The target is a WbqC family protein from a Saprospiraceae bacterium, possibly a single domain of it, and the binder is a 93-residue minibinder. Every structure and every change in binding described here is a computational prediction, not an experimental observation.

Target sequence: MQEIQFCELSFLPPISFFILLAQESVIIEKHENYQKRSFRNKCIIATSEGPLTLTIPLRKGKHQRQPVTEVTIAYDEPWQNIHLSSITTAYHNAPFFEYYFNKLERIYRNAGDHLFLFNIKLLGEICDLLQLGFPPFTGKYLKDPGGIDWRGIVTPRNYQKIRVPKYNQVFEDRHEYLNNLSIIDLLFCLGPETTRYLKSAKMEFEFDIAGM

Starting binder: SSSFSIDEREDKIFKYTHQFSKENGLSEAQFLRLARYLNYIFAPDEDYDYSQYFGESDDDFENFLSSLFGADNTELISKALELADFFSKLFNQ

The two are predicted to dock like this:
């Protein structure tokens, strides 16, 4: 019997999340407070210059500890157009860009006011494209869940330490291979083969590499 | 050097905690929970509130270890306290 994997809901999550989703029983945390400096409103894509973080700007909450489902998106700046332009510049030459970009763009243009709902729309679309079931949500907040607790483990600071299998990337002739990027890098590069990759992938911690 | 950045501290915490985990046969669940607590102690980020992942009984490390490993596993608890001492010396020296 597979152990339940507890994960936060991330924005265009790293590949490692989708490996768990494809192979394990994942449950999404719905009752936590929002955490800054996390993939909840950030994702990392490839560009010709190396990795780039895309950030959804957020409105200030009235209190320090705000339920993640109550967090709202700031529209003071044209973040949707900035993100879509960055994604287009990065991936327009990827083999499967044209197959998937319009679906992503449609969701971006109808992002709404709430970060959590926008992330649900993105995850739902990606799950449909990958023929993966959408994971259930927690019913209440659990500090010590019984399964494997990934909450707070994979972050923009440490995501590279979870090694995922290599695949051909758009910019492999410009810079070193970029490990564990947003799922959209994998989708644009592998297209229909993405699900097979996810179901056969083995994740490893890179901490055993000599010199660290 | 004792002047590690938060990123450098996180890297070392995950590396040596993973090594500890393999040497002592920790489950993946135990490893991830231990690493997260050690990040809370030794690589605090003012913008990341790890406290929501810990109960009041986890407000000191030995109580956390007793919960994680079982209170009767005193040898493993002692080894994990030594790991924390190692990080204390590594980052605060």
């Amino acid at each position: 019997m597979q152990e339940i994997q507890f994960c936060e809901l991330s924005f265009l999550p790293p590949i490692s999340f989708f490996i768990l989703l494809a192979q394990e029983s994942v449950i999404i945390e719905k009752h936590e407070n929002y955490q800054k400096r996390s993939f909840r409103n950030k994702c990392i894509i490839a560009t010709s210059e190396g990795p780039l973080t895309l950030t959804i700007p957020l409105r200030k909450g009235k209190h320090q500890r705000q339920p993640v489902t109550e967090v709202t998106i700031a529209y003071d700046e044209p973040w949707q157009n900035i993100h879509l332009s960055s994604i287009t510049t990065a991936y327009h030459n990827a083999p499967f860009f044209e197959y998937y970009f319009n679906k992503l763009e449609r969701i971006y243009r109808n992002a709404g006011d709430h970060l959590f709902l926008f992330n649900i729309k993105l995850l739902g679309e990606i799950c449909d494209l990958l023929q993966l079931g959408f994971p259930p949500f927690t019913g209440k907040y659990l500090k010590d869940p019984g399964g494997i607790d990934w909450r707070g483990i994979v972050t923009p600071r440490n995501y590279q330490k979870i090694r995922v299998p290599k695949y051909n990337q758009v910019f492999e002739d410009r810079h070193e291979y970029l490990n564990n990027l947003s799922i959209i890098d994998l989708l644009f590069c592998l297209g229909p083969e993405t699900t097979r990759y996810l179901k056969s992938a083995k994740m490893e911690f890179e901490f055993d590499i000599a010199g660290m | 050097s004792s002047s590690f950045s938060i990123d450098e501290r996180e890297d070392k915490i995950f590396k040596y905690t993973h090594q500890f985990s393999k040497e002592n046969g920790l489950s993946e669940a135990q490893f991830l929970r231990l690493a997260r607590y050690l990040n809370y102690i030794f690589a605090p980020d003012e913008d990341y509130d790890y406290s929501q992942y810990f109960g009041e009984s986890d407000d000191d490390f030995e109580n956390f270890l007793s919960s994680l490993f079982g209170a009767d596993n005193t040898e493993l608890i002692s080894k994990a306290l030594e790991l924390a001492d190692f990080f204390s010396k590594l980052f605060n020296q």

The site is mostly loops. It includes a hydrophobic stretch around F205 and F207, a neighboring patch formed by I148, W150 and I153, and polar surroundings that include Q35, R37, R65, D144, D149 and R157. The binder meets it with helix 1, helix 2 and the loop that follows them.

Each candidate is built from, and compared with, the best design so far, called the template. Replacements are always in the binder and come in pairs, so their individual effects can only be inferred.

## Candidate 1: positions 32 and 47

The replacements are L to S at position 32 and D to E at position 47. In helix 2, L32 packs against the target's W150 and I153, while D47, in the loop, lies against its K36 and forms a salt bridge with R37. Does this pair sacrifice binding strength?

Prediction: Yes, a great deal of it. The model finds no reliable bound arrangement. Small, polar serine probably cannot cover the hydrophobic patch, though the longer acid at 47 may share the blame.

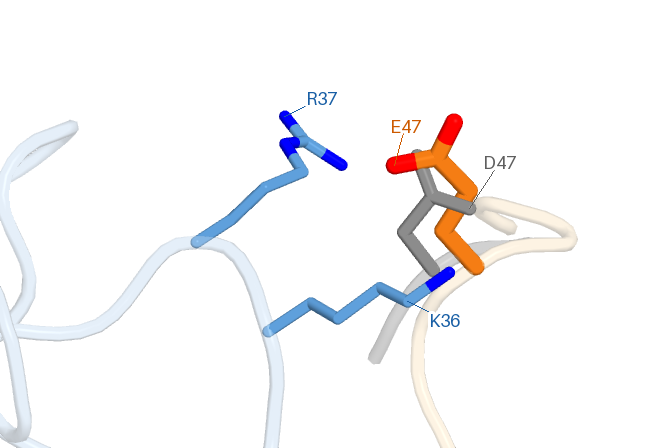
D to E at position 47 beside the target's K36 and R37, with the old side chain gray, the new one orange and target residues blue. These views use one predicted model apiece and draw its polar contacts as dashes; only those that persist from model to model count as bonds in the text.

## Candidate 2: positions 32 and 51

Next come L to F at position 32 and S to L at position 51. L32 rests on the target's W150 and I153, and the loop's S51 only grazes its R65. Do these replacements improve binding?

Prediction: No, they make it much worse, again without a trustworthy pose. Phenylalanine is hydrophobic, but its rigid ring may not fit where leucine does.

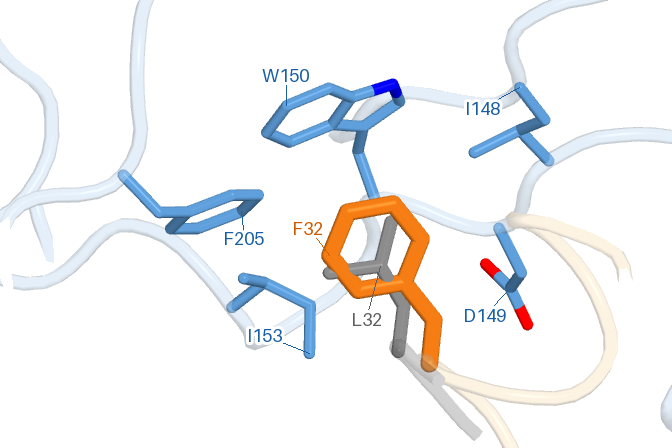
L to F at position 32, with the target's W150, I153 and their neighbors.

## Candidate 3: positions 32 and 52

This candidate has L to I at position 32, over the same patch, and Q to Y at position 52. The loop's Q52 hydrogen-bonds to the backbone of the target's N33, and through its own backbone to Y141. Is the binder stickier?

Prediction: No, less sticky. I32 still touches W150 and I153, and Y52 keeps the hydrogen bonds while adding packing against the target's E32, N33 and Y141. The binder's D45 loses a salt bridge to R157, but D11 gains one, so the contacts offer no clear explanation.

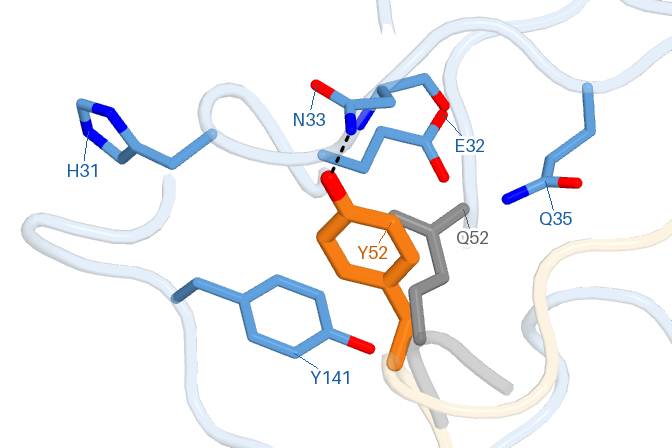
Q to Y at position 52, near the target's E32, N33 and Y141.

## Candidate 4: positions 28 and 36

Helix 2 receives E to K at position 28 and R to K at position 36. E28 leans on the target's I148. R36 pairs with its D149, hydrogen-bonds to the R151 backbone and packs on I153, but also sits near R151's positive charge. Could these replacements weaken the interaction?

Prediction: Unlikely; they should strengthen it greatly. K28 stays on I148, and the lysine at 36 keeps arginine's favorable contacts without the close approach of like charges. Less repulsion is a plausible reason, although removing an acid at 28 could also matter. This becomes the template.

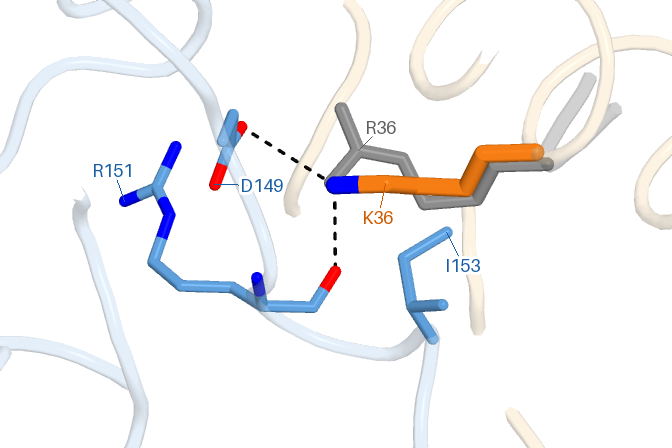
R to K at position 36, with the target's D149, R151 and I153.

## Candidate 5: positions 14 and 54

Here we have F to L at position 14 and F to L at position 54. F14, in helix 1, touches the target's F205, and the loop's F54 makes a backbone hydrogen bond to K143. Does this variant retain less affinity than the template?

Prediction: No, it retains about the same. L14 reaches the target's N158, F205 and F207, while L54 only brushes K143. Gains and losses may cancel, and the template stays.

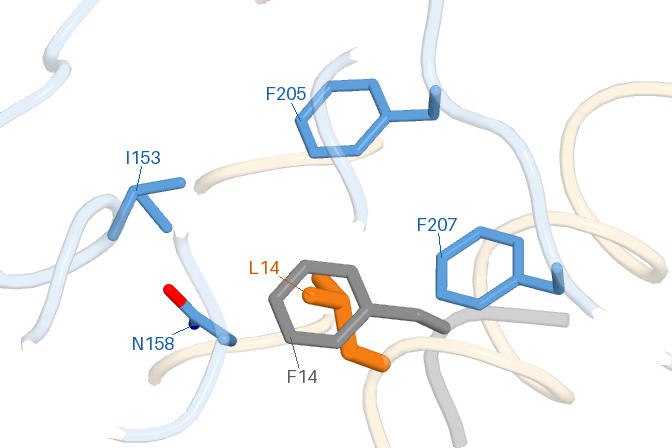
F to L at position 14, among the target's I153, N158, F205 and F207.

## Candidate 6: positions 18 and 36

The pair is H to K at position 18 and K to Y at position 36. H18, in helix 1, lies on the target's F205 and F207, while the binder's K36 engages D149, R151 and I153. Is binding preserved?

Prediction: No, it is sharply reduced, and no convincing complex forms. Tyrosine cannot make the salt bridge to D149, and lysine brings a charge to an aromatic surface. Either could be responsible.

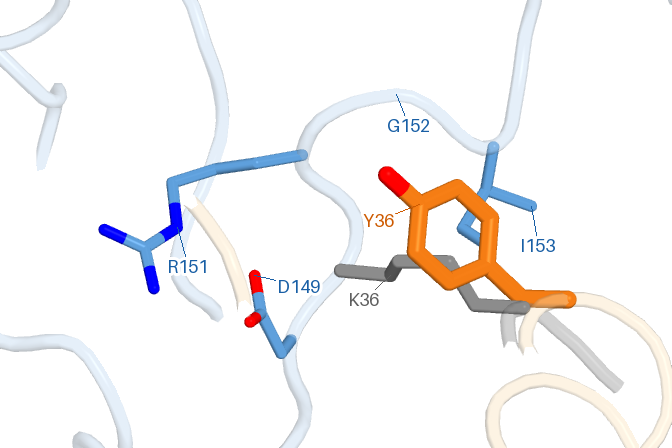
K to Y at position 36, with the target's D149, R151, G152 and I153.

## Candidate 7: positions 15 and 48

Now take K to Y at position 15 and Y to F at position 48. K15, in helix 1, packs against the target's F207 and M212, and the loop's Y48 against Q35, R37 and T155. Does this sacrifice binding strength?

Prediction: No, strength improves. Y15 keeps lysine's partners, and F48 settles on the target's Q35 and G152. An aromatic ring probably suits the hydrophobic F207 and M212 better than a charged chain does, and the hydroxyl at 48 looks dispensable. Both replacements join the template.

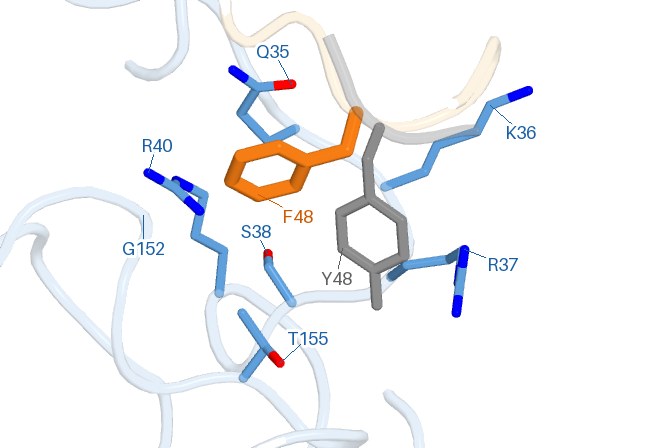
Y to F at position 48, with target residues including Q35, R37, G152 and T155.

## Candidate 8: positions 32 and 45

The replacements are L to A at position 32 and D to E at position 45. L32 now touches the target's F205 as well as W150 and I153, and the loop's D45 pairs with R37. Do they improve binding?

Prediction: No, they make it far worse, leaving no dependable pose. Glutamate keeps the charge at 45, so the likelier cause is the gap alanine would leave over the hydrophobic patch.

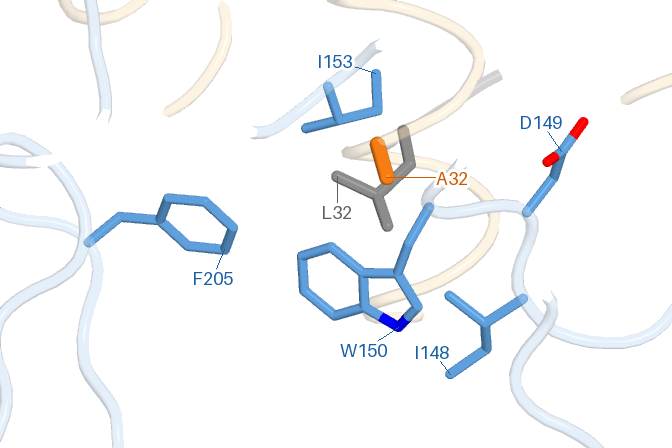
L to A at position 32, facing the target's W150, I153 and F205.

## Candidate 9: positions 31 and 47

This one combines F to W at position 31 with D to T at position 47. F31, in helix 2, sits on the target's F205. D47 packs against the target's K36 and R37 and shares a backbone hydrogen bond with that lysine. Is the binder stickier?

Prediction: No, much less sticky. W31 reaches both F205 and F207, but the binder's H18 loses F205, perhaps crowded out by the larger ring. T47 keeps only the packing on the target's K36, and removes an acid from a positive neighborhood.

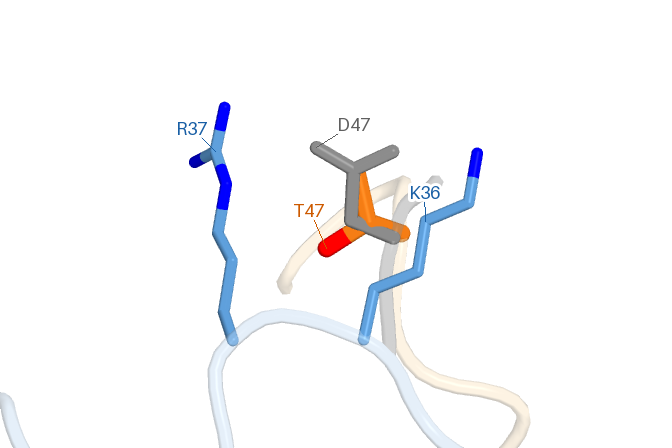
D to T at position 47, beside the target's K36 and R37.

## Candidate 10: positions 11 and 32

The changes are D to N at position 11 and L to I at position 32. D11, in helix 1, forms salt bridges with the target's R157 and K161, and L32 covers W150, I153 and F205. Could this weaken the interaction?

Prediction: Yes, it likely does. Neutral N11 gives up the salt bridges and touches the target's M212 instead. I32 keeps leucine's partners, so the lost charge is the more visible explanation, though isoleucine's different shape may count too.

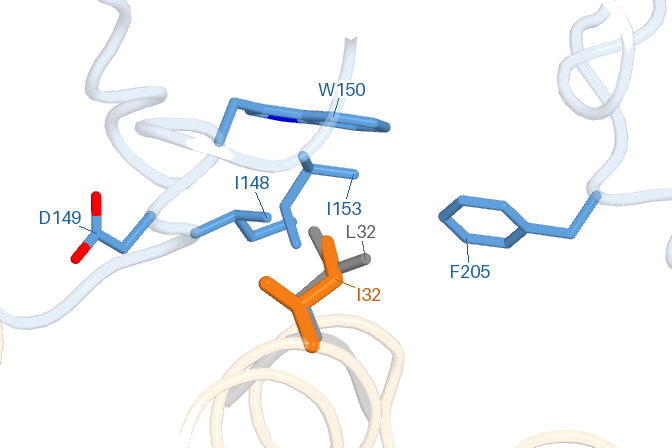
L to I at position 32, against the target's W150, I153 and F205.

## Candidate 11: positions 49 and 50

The loop receives D to H at position 49 and Y to L at position 50. D49 pairs with the target's R65 and makes a backbone hydrogen bond to Q35, while Y50 hardly meets G152. Does this variant retain less affinity?

Prediction: Yes, it retains less. Both new residues merely skim the target. Losing aspartate's salt bridge and hydrogen bond is the probable cost.

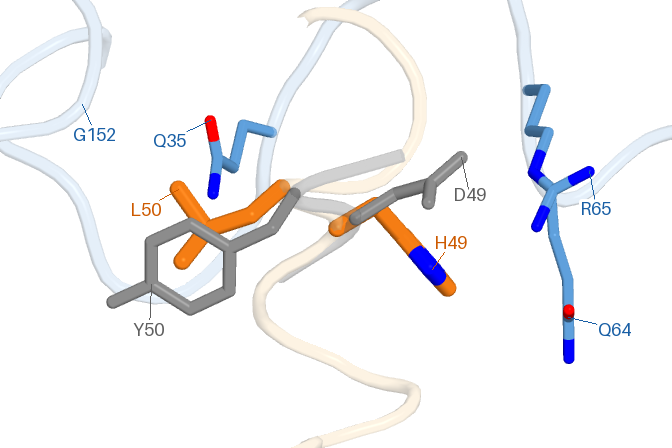
D to H at position 49 and Y to L at position 50, near the target's Q35, R65 and G152.

## Candidate 12: positions 12 and 28

Here the replacements are K to Y at position 12 and K to L at position 28. K12, in helix 1, hydrogen-bonds to the backbone of the target's G211, and K28 lies on I148 and W150. Is binding preserved?

Prediction: Preserved and improved. Y12 packs on the target's I209, and L28 spans I148 and F205. The binder's Y15 also picks up D208, and Y16 picks up I209. Exchanging lysines for uncharged side chains plausibly buries more hydrophobic surface. This is the new template.

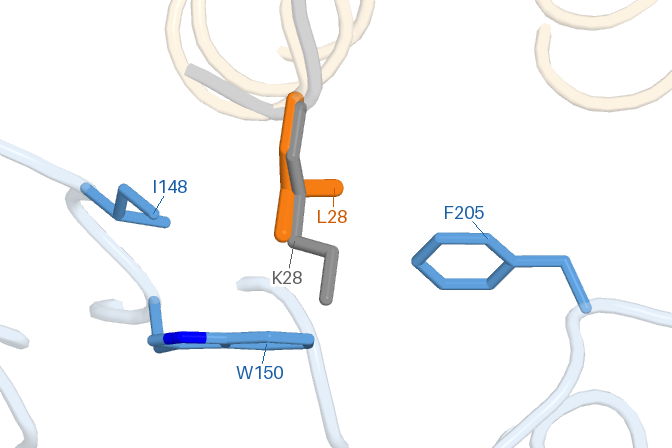
K to L at position 28, with the target's I148, W150 and F205.

## Candidate 13: positions 16 and 31

Next are Y to H at position 16 and F to Y at position 31. Y16, in helix 1, touches the target's I209, and F31 touches F205 and F207. Does this pair sacrifice binding strength?

Prediction: No, strength is roughly preserved. H16 has no lasting contact and Y31 keeps only F205, while the binder's Y12 shifts from I209 to M212. The lost contacts may be minor or offset by such shifts. The template is unchanged.

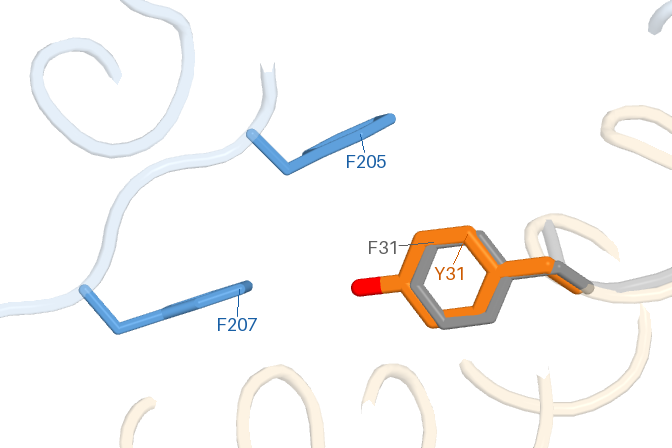
F to Y at position 31, beside the target's F205 and F207.

## Candidate 14: positions 15 and 53

This candidate carries Y to F at position 15 and Y to P at position 53. Y15 lies across the target's F207, D208, I209 and M212, and the loop's Y53 rests on R151 and G152. Does binding improve?

Prediction: No, it gets worse. F15 loses M212, and P53 leaves tyrosine's partners to graze Y141 and K143. Proline removes a broad ring and restricts the backbone, which may explain the shifted contacts along the loop.

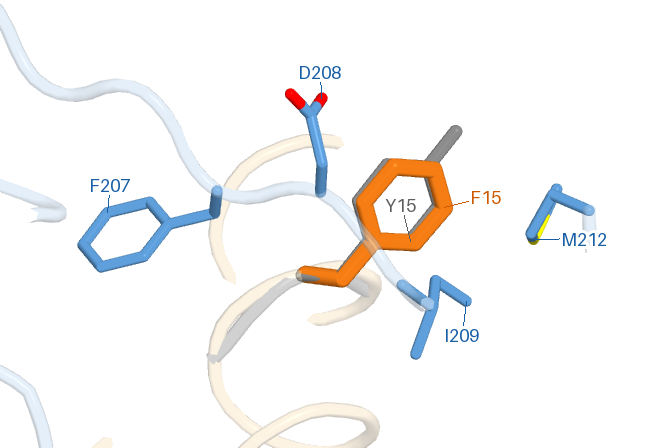
Y to F at position 15, with the target's F207, D208, I209 and M212.

## Candidate 15: positions 8 and 15

Helix 1 receives E to W at position 8 and Y to I at position 15. E8 scarcely reaches the target's R157, while Y15 covers F207, D208, I209 and M212. Is the binder stickier?

Prediction: No, less sticky. W8 packs on R157, but the binder's D7 loses its salt bridges to R37 and R157, possibly displaced by the bulky newcomer. The smaller I15 gains K161 but gives up D208 and M212.

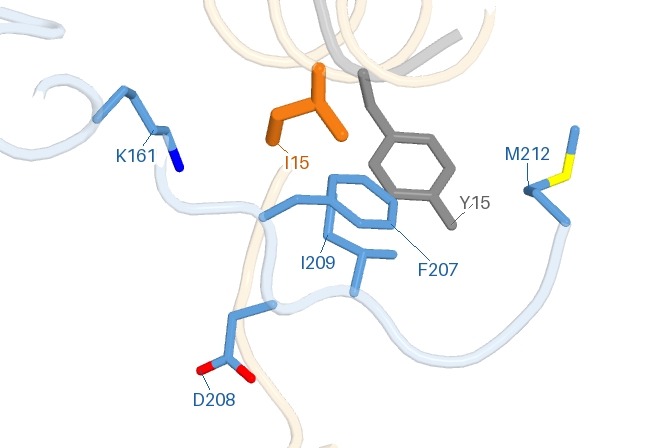
Y to I at position 15, with the target's K161, F207, D208, I209 and M212.

## Candidate 16: positions 32 and 49

The pair is L to I at position 32 and D to N at position 49. L32 sits on the target's W150 and I153, and D49 engages Q35 and R65. Could this weaken the interaction?

Prediction: Yes, probably by a lot. N49 keeps the backbone hydrogen bond to Q35 but loses the salt bridge to R65, which suggests the charge matters. I32 again keeps its partners, yet its branching near the backbone suits a helix less well and may add to the loss.

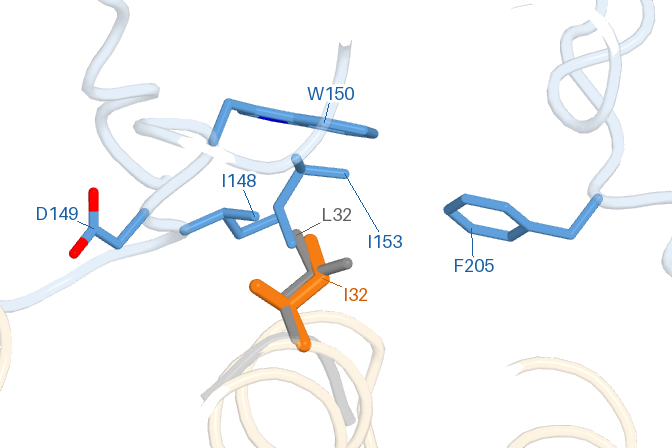
L to I at position 32, with the target's W150, I153 and their neighbors.

## Candidate 17: positions 14 and 29

Now consider F to I at position 14 and A to L at position 29. F14 packs on the target's I153 and F207, and A29, in helix 2, on I148. Does this variant retain less affinity?

Prediction: Yes, far less. I14 loses I153, and L29 touches G147 instead of I148. Leucine at 14 was tolerated in an earlier pair, so crowding at 29 is a reasonable suspect, as is isoleucine's shape.

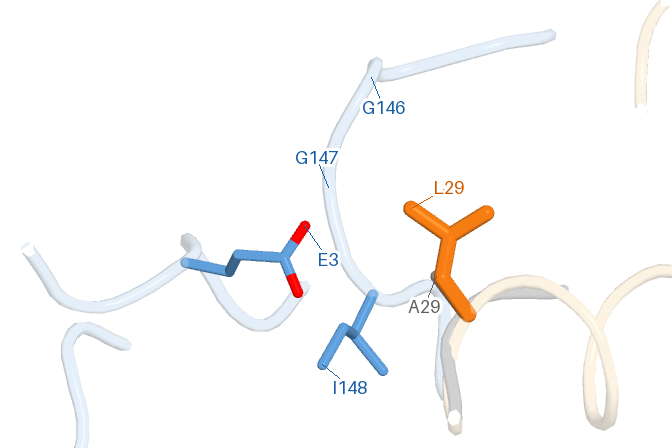
A to L at position 29, near the target's G147 and I148.

## Candidate 18: positions 11 and 33

The replacements are D to E at position 11 and R to Y at position 33. D11 forms a salt bridge with the target's R157, and R33, in helix 2, forms one with D144. Is binding preserved?

Prediction: No, it is reduced. E11 keeps its charge but misses R157. Y33 hydrogen-bonds to the target's D144 and K143 backbone and packs on D144 and D149, which apparently does not make up for the lost charge pairs.

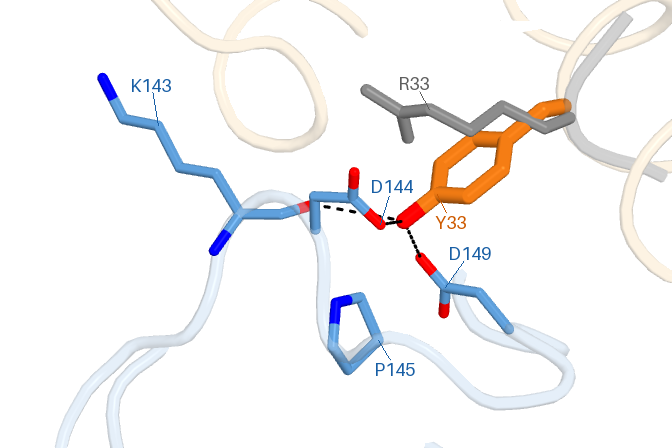
R to Y at position 33, with the target's K143, D144 and D149.

## What this target wants

The best design is candidate 12, which has a confidently modelled interface and is predicted to bind far better than the start. It carries K to Y at positions 12 and 15, E to L at position 28 (by way of K), R to K at position 36 and Y to F at position 48.

Final binder: SSSFSIDEREDYIFYYTHQFSKENGLSLAQFLRLAKYLNYIFAPDEDFDYSQYFGESDDDFENFLSSLFGADNTELISKALELADFFSKLFNQ

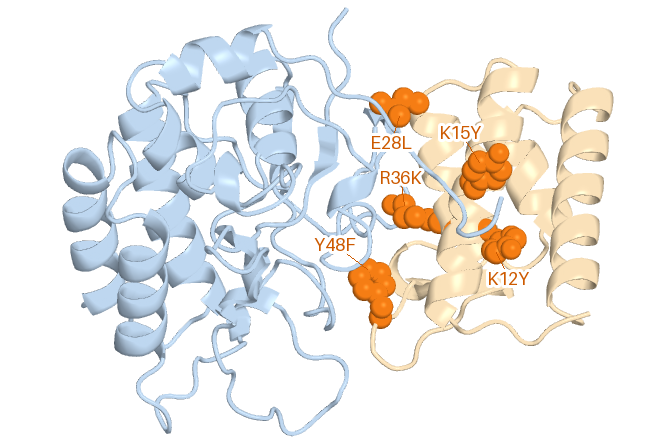
The final complex, with the target pale blue, the binder pale orange and side chains that differ from the start as orange spheres.

The predictions favor a well-fitted hydrophobic center. Leucine at 32 covers the target's W150 and I153, and every candidate that changes it fares worse, although always alongside another replacement. Next to it, they favor leucine at 28 and a small residue at 29 against I148. The target's stretch from F205 to M212 suits the rings at binder positions 12, 14, 15, 18 and 31, with tyrosine preferred at 15 and some latitude for leucine at 14 or tyrosine at 31.

Around that center, the predictions favor matched charges of the right length. Lysine at 36 and arginine at 33 meet the target's D149 and D144. Aspartates at 7, 11, 45, 47 and 49 face its basic residues, chiefly R37, R65 and R157. In the loop, aromatic side chains at 48 and 53 lie over the target's G152.

The modelled results argue against reshaping position 32, neutralizing or lengthening the aspartates at 11, 45, 47 and 49, placing proline at 53, or adding bulk at 8, 29 or 36, and against tryptophan at 31. A larger side chain often gains contacts of its own while its neighbors lose theirs.